Mutations in a minibinder against a carboxymuconolactone decarboxylase-like protein

The target is a carboxymuconolactone decarboxylase-like domain-containing protein from Alphaproteobacteria.

Target sequence: MKRPSGGRGRELASVAPLLDELTQDILYDKVWERSELSPRDRSLITITCLVALDRDQAQGHMELGLENGLTVEELGEAIAHIAFYAGWPVAVSAARKLKTLVDAQAQDG

Starting binder sequence: SRARRLRRQLEEALEAAIELAEEDEDGDEDIAYLVEDAAITLEAFDKLVDVDDEDVDPLILRAFELSLQTLQRRRAAIVRRRQ

A model of the two together, with the target as the first chain:
């Protein structure tokens, strides 16, 4: 399973090789590959957690979510839903991240 | 009431963010976002909560309490790094 872009992906492998190996081999190659939830559904769960925790990594997972079959419209709905549970500032920050992705995709056309 | 107190706290959070923005000579993007987020939060509060209603949905109030906590944490982080 591909890790999301937009960050320090595999850059930490030289200093924390066991952590990097476990992340790749277990999280991405095993957990994400299980059929009980689709990659789309796993992306939605992951995005929701990262938005609620106010983590900048949410943007890379929104990008992976679009690759895994989520739509911009669905992500917008999810962000609004999260505001009622996790609060408005984290949801607004997530909306800015989504807009950045949409704007970047329009430029790459 | 709980709703009235929360509205005052959200309003105070917006005012505190505006004060940081007035002092900011560098155009700090995080300060601009804090003002915007606090303003959007208060606007949403006013659309969703009637402070005179005794039966305000506690889920809605909790979401705005979490909003206040996030605004306060973000402001504190900005203040700490501006030494």
């Amino acid at each position: 399973m591909k890790r999301p872009s937009g960050g320090r992906g595999r850059e930490l492998a030289s200093v924390a090789p066991l952590l990097d190996e476990l992340t790749q081999d277990i999280l991405y190659d095993k957990v994400w590959e299980r059929s009980e939830l689709s990659p789309r559904d796993r992306s939605l769960i992951t995005i929701t957690c990262l938005v609620a925790l106010d983590r900048d990594q949410a943007q890379g997972h929104m990008e992976l979510g679009l690759e895994n079959g989520l739509t911009v419209e669905e992500l917008g709905e999810a962000i609004a839903h999260i505001a009622f549970y996790a609060g408005w500032p984290v949801a607004v920050s997530a909306a800015r991240k989504l807009k950045t992705l949409v704007d970047a995709q329009a430029q790459d056309g | 009431s709980r709703a009235r107190r929360l509205r005052r706290q959200l309003e105070e959070a917006l005012e505190a963010a505006i004060e940081l923005a007035e002092e900011d000579e560098d155009g700090d993007e995080d300060i601009a976002y804090l003002v915007e987020d606090a303003a959007i939060t208060l606007e949403a509060f006013d659309k969703l909560v009637d402070v005179d209603d005794e039966d305000v949905d506690p889920l809605i109030l909790r979401a705005f309490e979490l909003s206040l906590q996030t605004l306060q944490r973000r402001r504190a982080a900005i203040v700490r790094r501006r030494q």

None of these binders has been made or assayed, and all structures and binding effects are predictions.

Round 1. Together, the A44S, A63I, F64H and T70S mutations greatly reduce predicted affinity for the target. In the starting binder, A44 and F64 lie against target W88, A63 against target F84, and T70 against target P89. The variant has no reliably modelled binding position. Added polarity beside the tryptophan or crowding at position 63 could be responsible, but the effects cannot be separated. The starting design remains the template, the best design so far and the basis for the next round.

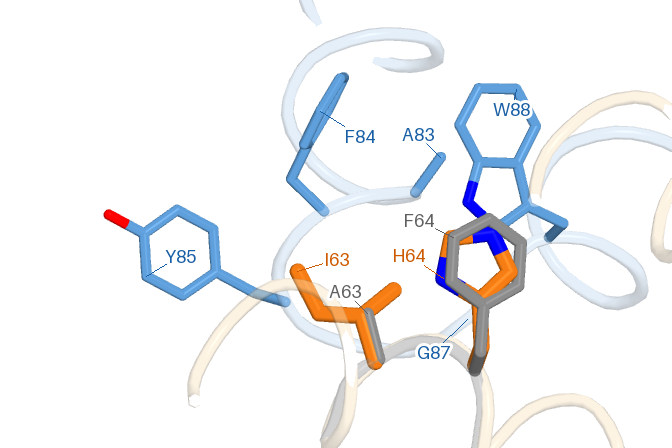
A63I and F64H are laid onto the template's pose near target F84, Y85 and W88, with old side chains gray, new ones orange and target residues blue. Here and below, any dashes link polar atoms that lie close in one sampled model; the text follows the consensus of the predictions, so the two can differ.

Round 2. For the L59E variant, the predicted binding affinity improves. The leucine, in the binder's third helix, rests on target Y85, whereas the glutamate only grazes target F84. These contacts do not explain the gain, though a polar side chain may suit the edge of the interface. L59E enters the template.

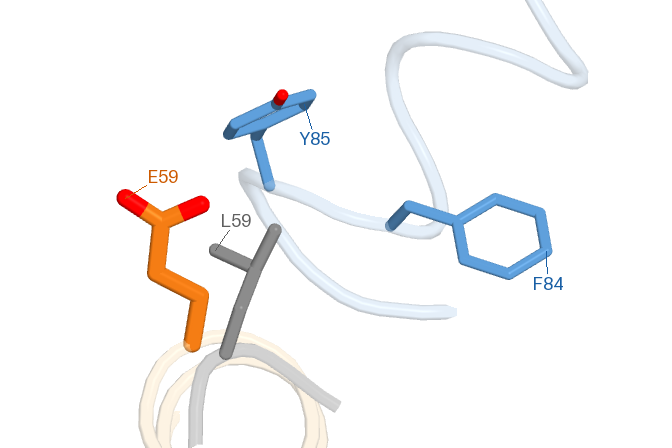
L59E is shown with target F84 and Y85.

Round 3. The combination of E29D, Y33E, D37M and I40V appears to improve modelled binding. All four lie in the binder's second helix. D29 forms a salt bridge to target R96, where E29 has no lasting partner. E33 adds a salt bridge to the tyrosine's packing against that arginine and hydrogen-bonds to target S93. M37 gives up the aspartate's bridge to R96 but spreads across target P89, V92 and S93, while V40 keeps the contact with V92.

Nearby, binder E36 now meets target V92, and binder R74 leaves target P89 and sits close to the like charge of target K97. The helix plausibly benefits from placing acids around the arginine and a nonpolar chain over the proline and valine, although no single mutation can be credited. All four are carried forward.

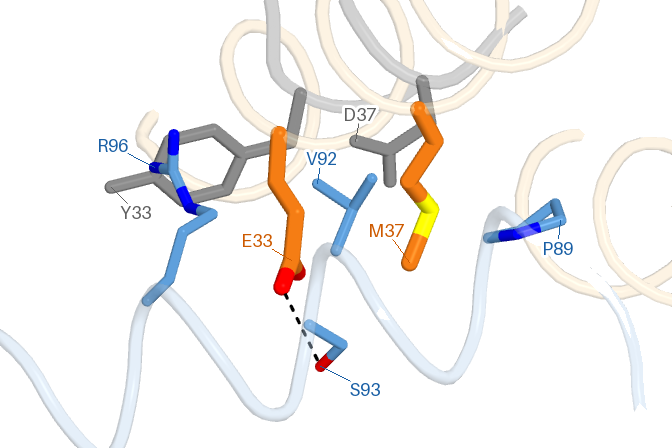
D37M and Y33E are shown with target P89, V92, S93 and R96.

Round 4. With V40L, predicted binding goes down. Both side chains touch target V92, so no lost partner accounts for the decline. The compact, β-branched valine may fit this space better than the longer leucine. The template keeps V40.

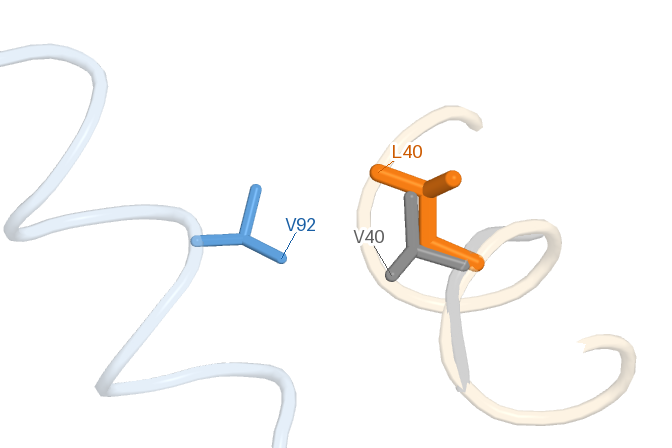
V40L is shown with target V92.

Round 5. On this prediction, E33F with V40G would make binding much weaker. In the template, E33 engages target S93 and R96, and V40 covers target V92; the variant cannot be placed with confidence. Phenylalanine cannot form a salt bridge, and glycine both removes a packing surface and tends to loosen a helix, so either may contribute. Neither is kept.

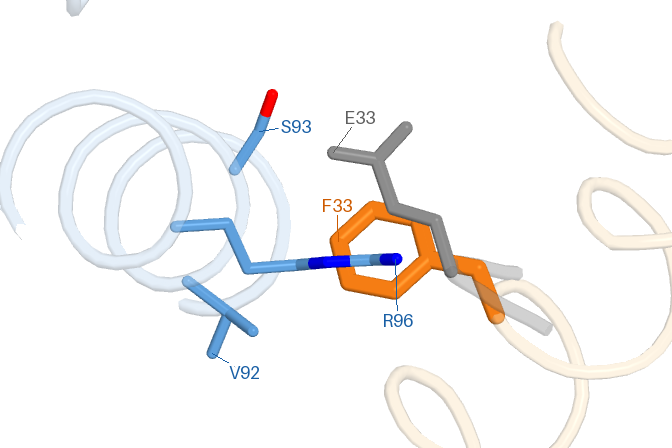
E33F is shown with target V92, S93 and R96.

Round 6. The E36M and F64L pair is roughly neutral with respect to predicted affinity. Binder M36 retains the contact with target V92 but loses the salt bridge to target R96, and L64 takes over from phenylalanine against target W88. Binder V40 and A63 gain contact with that tryptophan as T41 loses it, and A63 also reaches target Y85. The new packing may offset the lost charge pair. The template is unchanged.

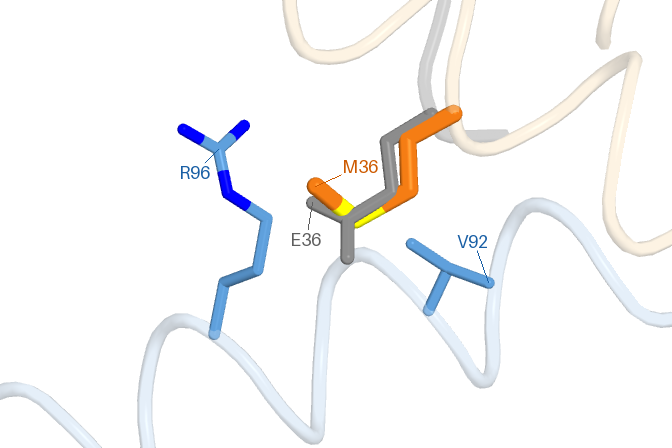
E36M is shown with target V92 and R96.

Round 7. For the A63G variant, the computed affinity declines. The alanine's methyl group sits against target F84, while glycine only brushes target F84 and G87. A small loss of hydrophobic surface, perhaps with a more flexible third helix, is the likely cost. A63 stays.

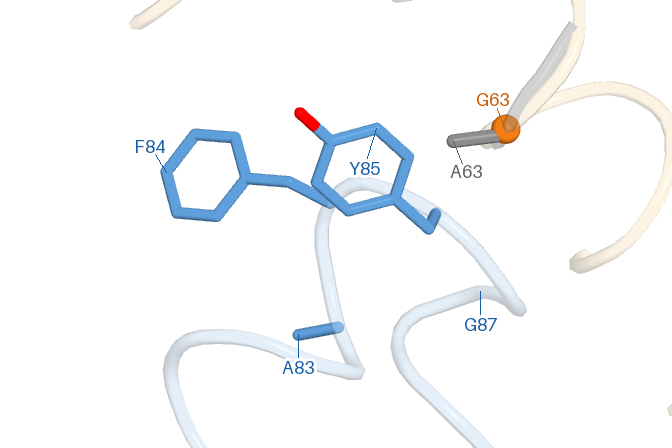
A63G is shown with target A83, F84, Y85 and G87.

Round 8. A44Q appears to have essentially no effect on predicted binding. Glutamine lies against target W88 as alanine does, while binder T41 loses its contact with that ring. This second-helix position evidently has room for a longer side chain, whose methylene groups may stand in for the methyl. The template retains alanine.

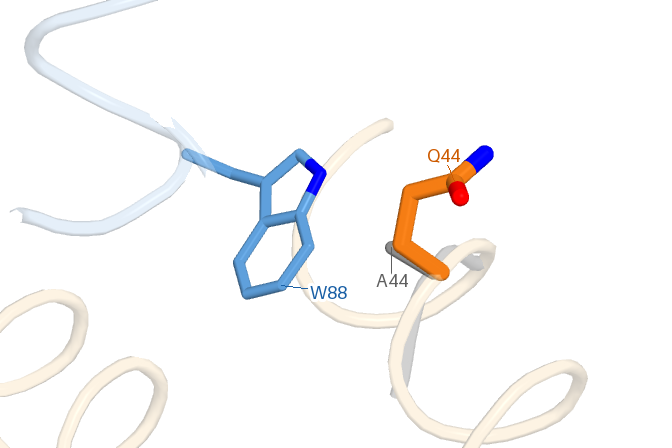
A44Q is shown with target W88.

Round 9. With D29T, E33Y, V40I and L48I together, predicted binding goes sharply down. The template's D29 and E33 pair with target R96, V40 meets target V92, and L48 lies against target F84 and W88. No dependable arrangement emerges for the variant. Removing negative charge around the arginine is a plausible cause, though the reshaped hydrophobic side chains may also matter. The set is discarded.

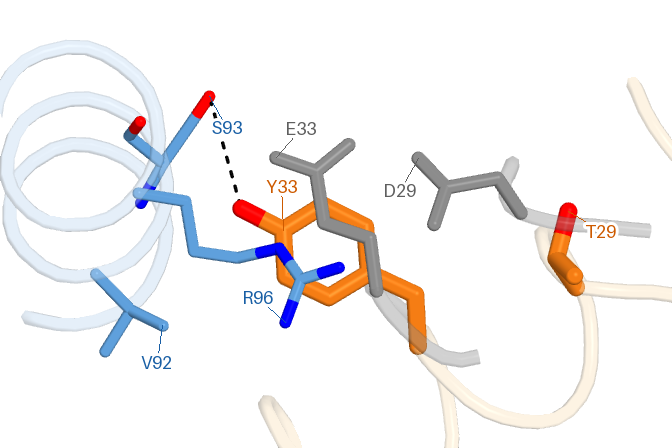
E33Y and D29T are shown with target V92, S93 and R96.

Round 10. On this prediction, A44Q with F64M would make binding stronger. Both positions keep their contact with target W88. Binder I60 now reaches target F84, and A63 gains contact with the tryptophan as T41 loses it. Since A44Q alone is neutral in round 8, the difference points to M64, at least in the company of Q44. A flexible methionine may let the third helix settle against the target's aromatic rings more closely than a rigid phenylalanine does. Both mutations enter the template.

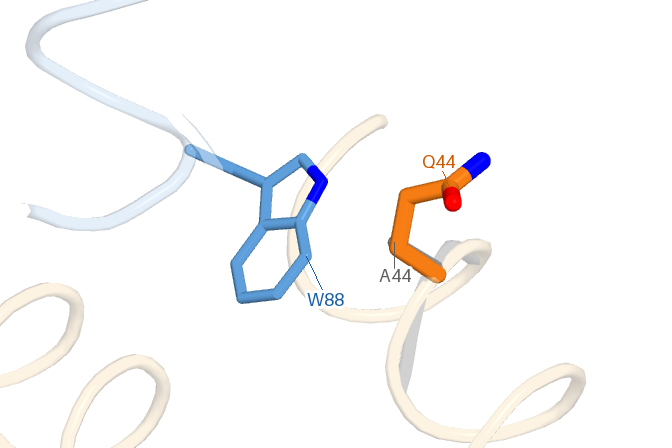
A44Q is shown beside target W88.

Round 11. The A32H, E36L, E59A and R73L mutations together strongly reduce predicted affinity. In the template, A32 has no regular partner and E59 only skims target F84, but E36 touches target V92 and pairs with target R96, and R73 pairs with target D54. The variant's placement is uncertain. Losing salt bridges from both helices may be the cause, although round 6 shows that the one from E36 can be spared in some settings. None is retained.

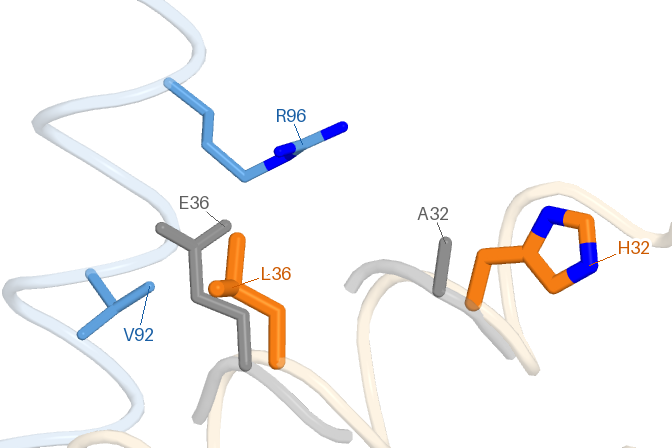
E36L and A32H are shown with target V92 and R96.

Round 12. For the variant carrying E33R and T70M, the modelled affinity declines steeply. Binder E33 normally engages target S93 and R96, and T70 rests on target P89. With no trustworthy structure for the new complex, the explanation is tentative: R33 would face a like charge, and methionine may be too long for the space beside the proline. The template stands.

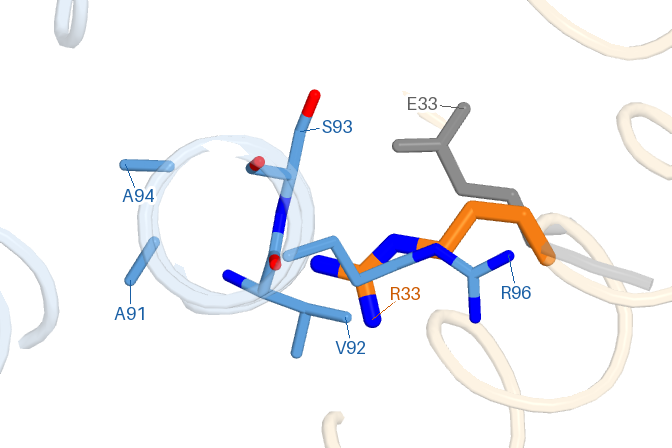
E33R is laid onto the template's pose near target V92, S93 and R96.

Round 13. E33M with M37N appears to impair predicted binding severely. Binder M33 still lies along target R96 but loses the salt bridge to it and the hydrogen bond to target S93. N37 touches target P89 and V92 and makes its own hydrogen bond to the serine. Binder R74 regains the proline, but binder D29, E36 and R73 lose their links to target R96, V92 and D54, respectively. The new hydrogen bond seems a poor exchange for this wider disruption, and both mutations are dropped.

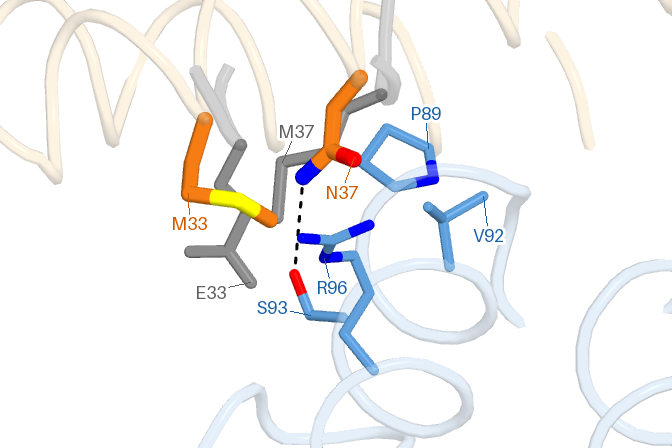
M37N and E33M are shown with target P89, V92, S93 and R96.

Round 14. With A32K, predicted binding stays about where it is. Neither residue makes a persistent contact with the target, which probably explains why a positive charge is tolerated so close to the binder's acidic cluster. The template keeps A32.

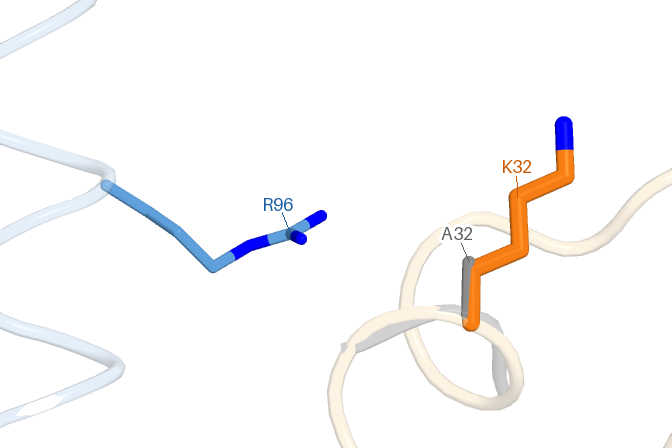
A32K is shown with target R96.

Round 15. On this prediction, R74L would make binding far weaker. The arginine, in the third helix, forms a salt bridge to target D54 and a hydrogen bond to target S93. Leucine can supply neither, and the variant finds no well-defined binding position. These polar links seem to outweigh any repulsion from nearby target K97. R74 is retained.

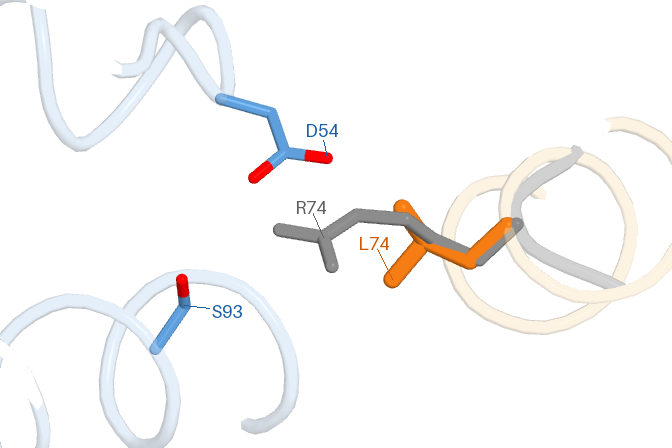
R74L is laid onto the template's pose near target D54 and S93.

Round 16. The S67E mutation greatly reduces computed affinity. Binder S67 sits against target P89 and hydrogen-bonds to the backbone of target W88. The variant cannot be positioned reliably, but a longer, charged side chain so close to the target's main chain would probably crowd the site and forfeit that bond. S67 stays.

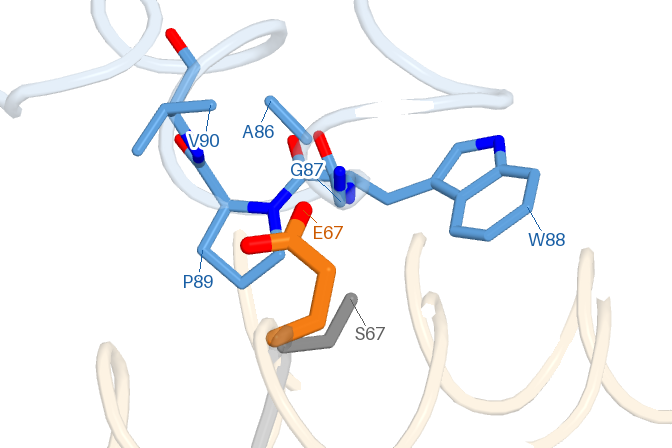
S67E is laid onto the template's pose near target A86, G87, W88, P89 and V90.

Round 17. For the T41Y variant, the predicted affinity declines sharply. Binder T41, in the second helix, makes only glancing contact with target W88 and P89, yet the tyrosine variant yields no convincing complex. A residue with little contact can still occupy a confined space, and a large ring here may hold the proteins apart. The template keeps threonine.

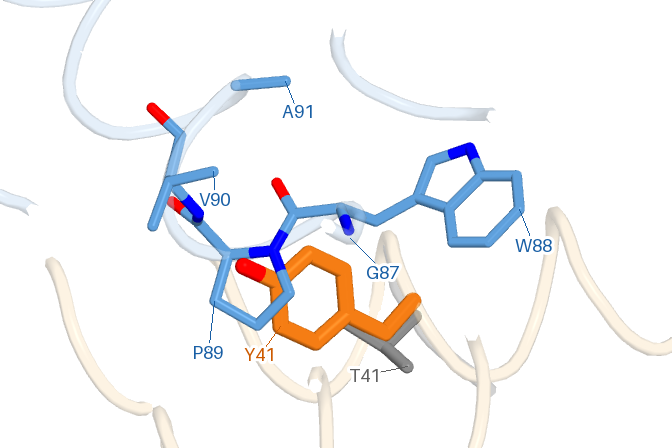
T41Y is laid onto the template's pose near target G87, W88, P89, V90 and A91.

Round 18. E33F with R74Q appears to impair modelled binding severely. The pair removes the charges with which binder E33 meets target R96 and binder R74 meets target D54; both original residues also hydrogen-bond to target S93. The variant's contacts are unresolved, but the result agrees with the earlier losses involving these positions. Neither mutation is adopted.

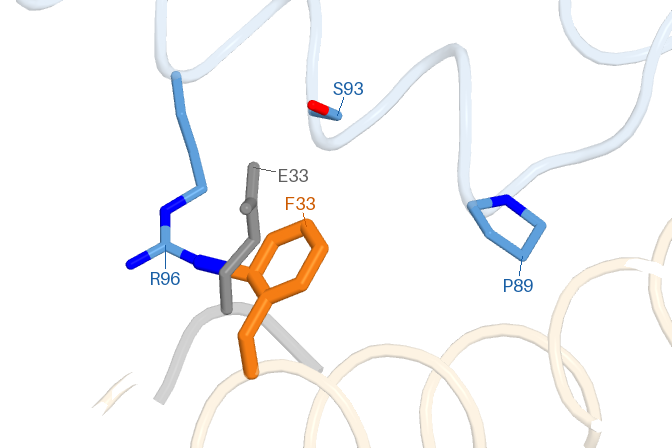
E33F is shown with target P89, S93 and R96.

Round 19. With E59R, predicted binding stays essentially level. Arginine, like glutamate, only just reaches target F84. Tolerance of a charge reversal suggests that the gain in round 2 comes from exchanging leucine for a polar residue, whatever its sign. E59 remains.

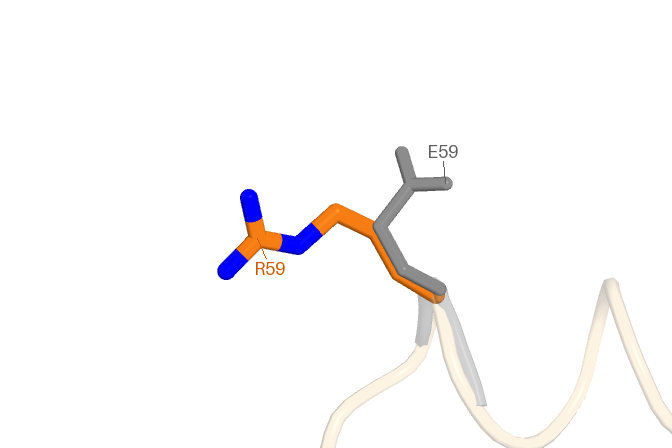
E59R is shown with no target residue close enough to be drawn.

The best design overall is the template established in round 10. It carries E29D, Y33E, D37M, I40V, A44Q, L59E and F64M, has a confidently modelled interface, and is predicted to bind far better than the starting design.

Final binder sequence: SRARRLRRQLEEALEAAIELAEEDEDGDDDIAELVEMAAVTLEQFDKLVDVDDEDVDPEILRAMELSLQTLQRRRAAIVRRRQ

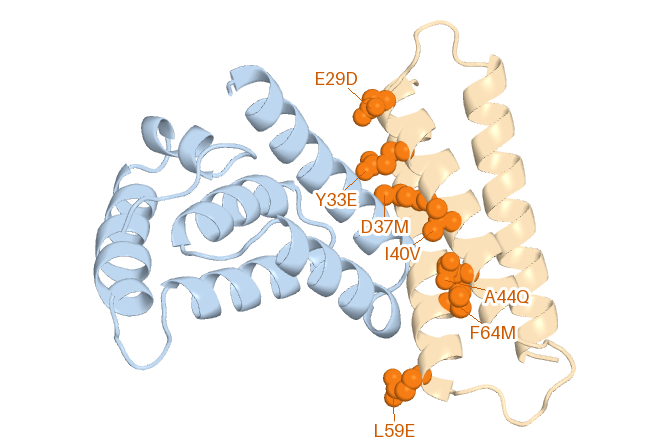
The final complex is shown with the target pale blue, the binder pale orange and the side chains that differ from the start as orange spheres.

Against this target, the predictions favor closely fitted packing supported by complementary charges. On the binder, acidic D29, E33 and E36 surround target R96, while R73 and R74 pair with target D54, and E33 and R74 hydrogen-bond to target S93. Nonpolar M37 and compact V40 cover target V92, with M37, T70 and L71 against target P89. Binder Q44, L48, I60, A63 and a flexible M64 pack around target F84 and W88, and L66 meets target A86. A small hydroxyl side chain at binder position 67 reaches the target's backbone, while peripheral position 59 suits a polar residue of either charge.

The predictions disfavor a bulky ring at binder position 41, a long acid at 67, and leucine in place of R74. They also disfavor, less severely, leucine at 40 and glycine at 63. Every variant that gives up E33 fares much worse, although always alongside other mutations, so keeping that glutamate is the choice they best support.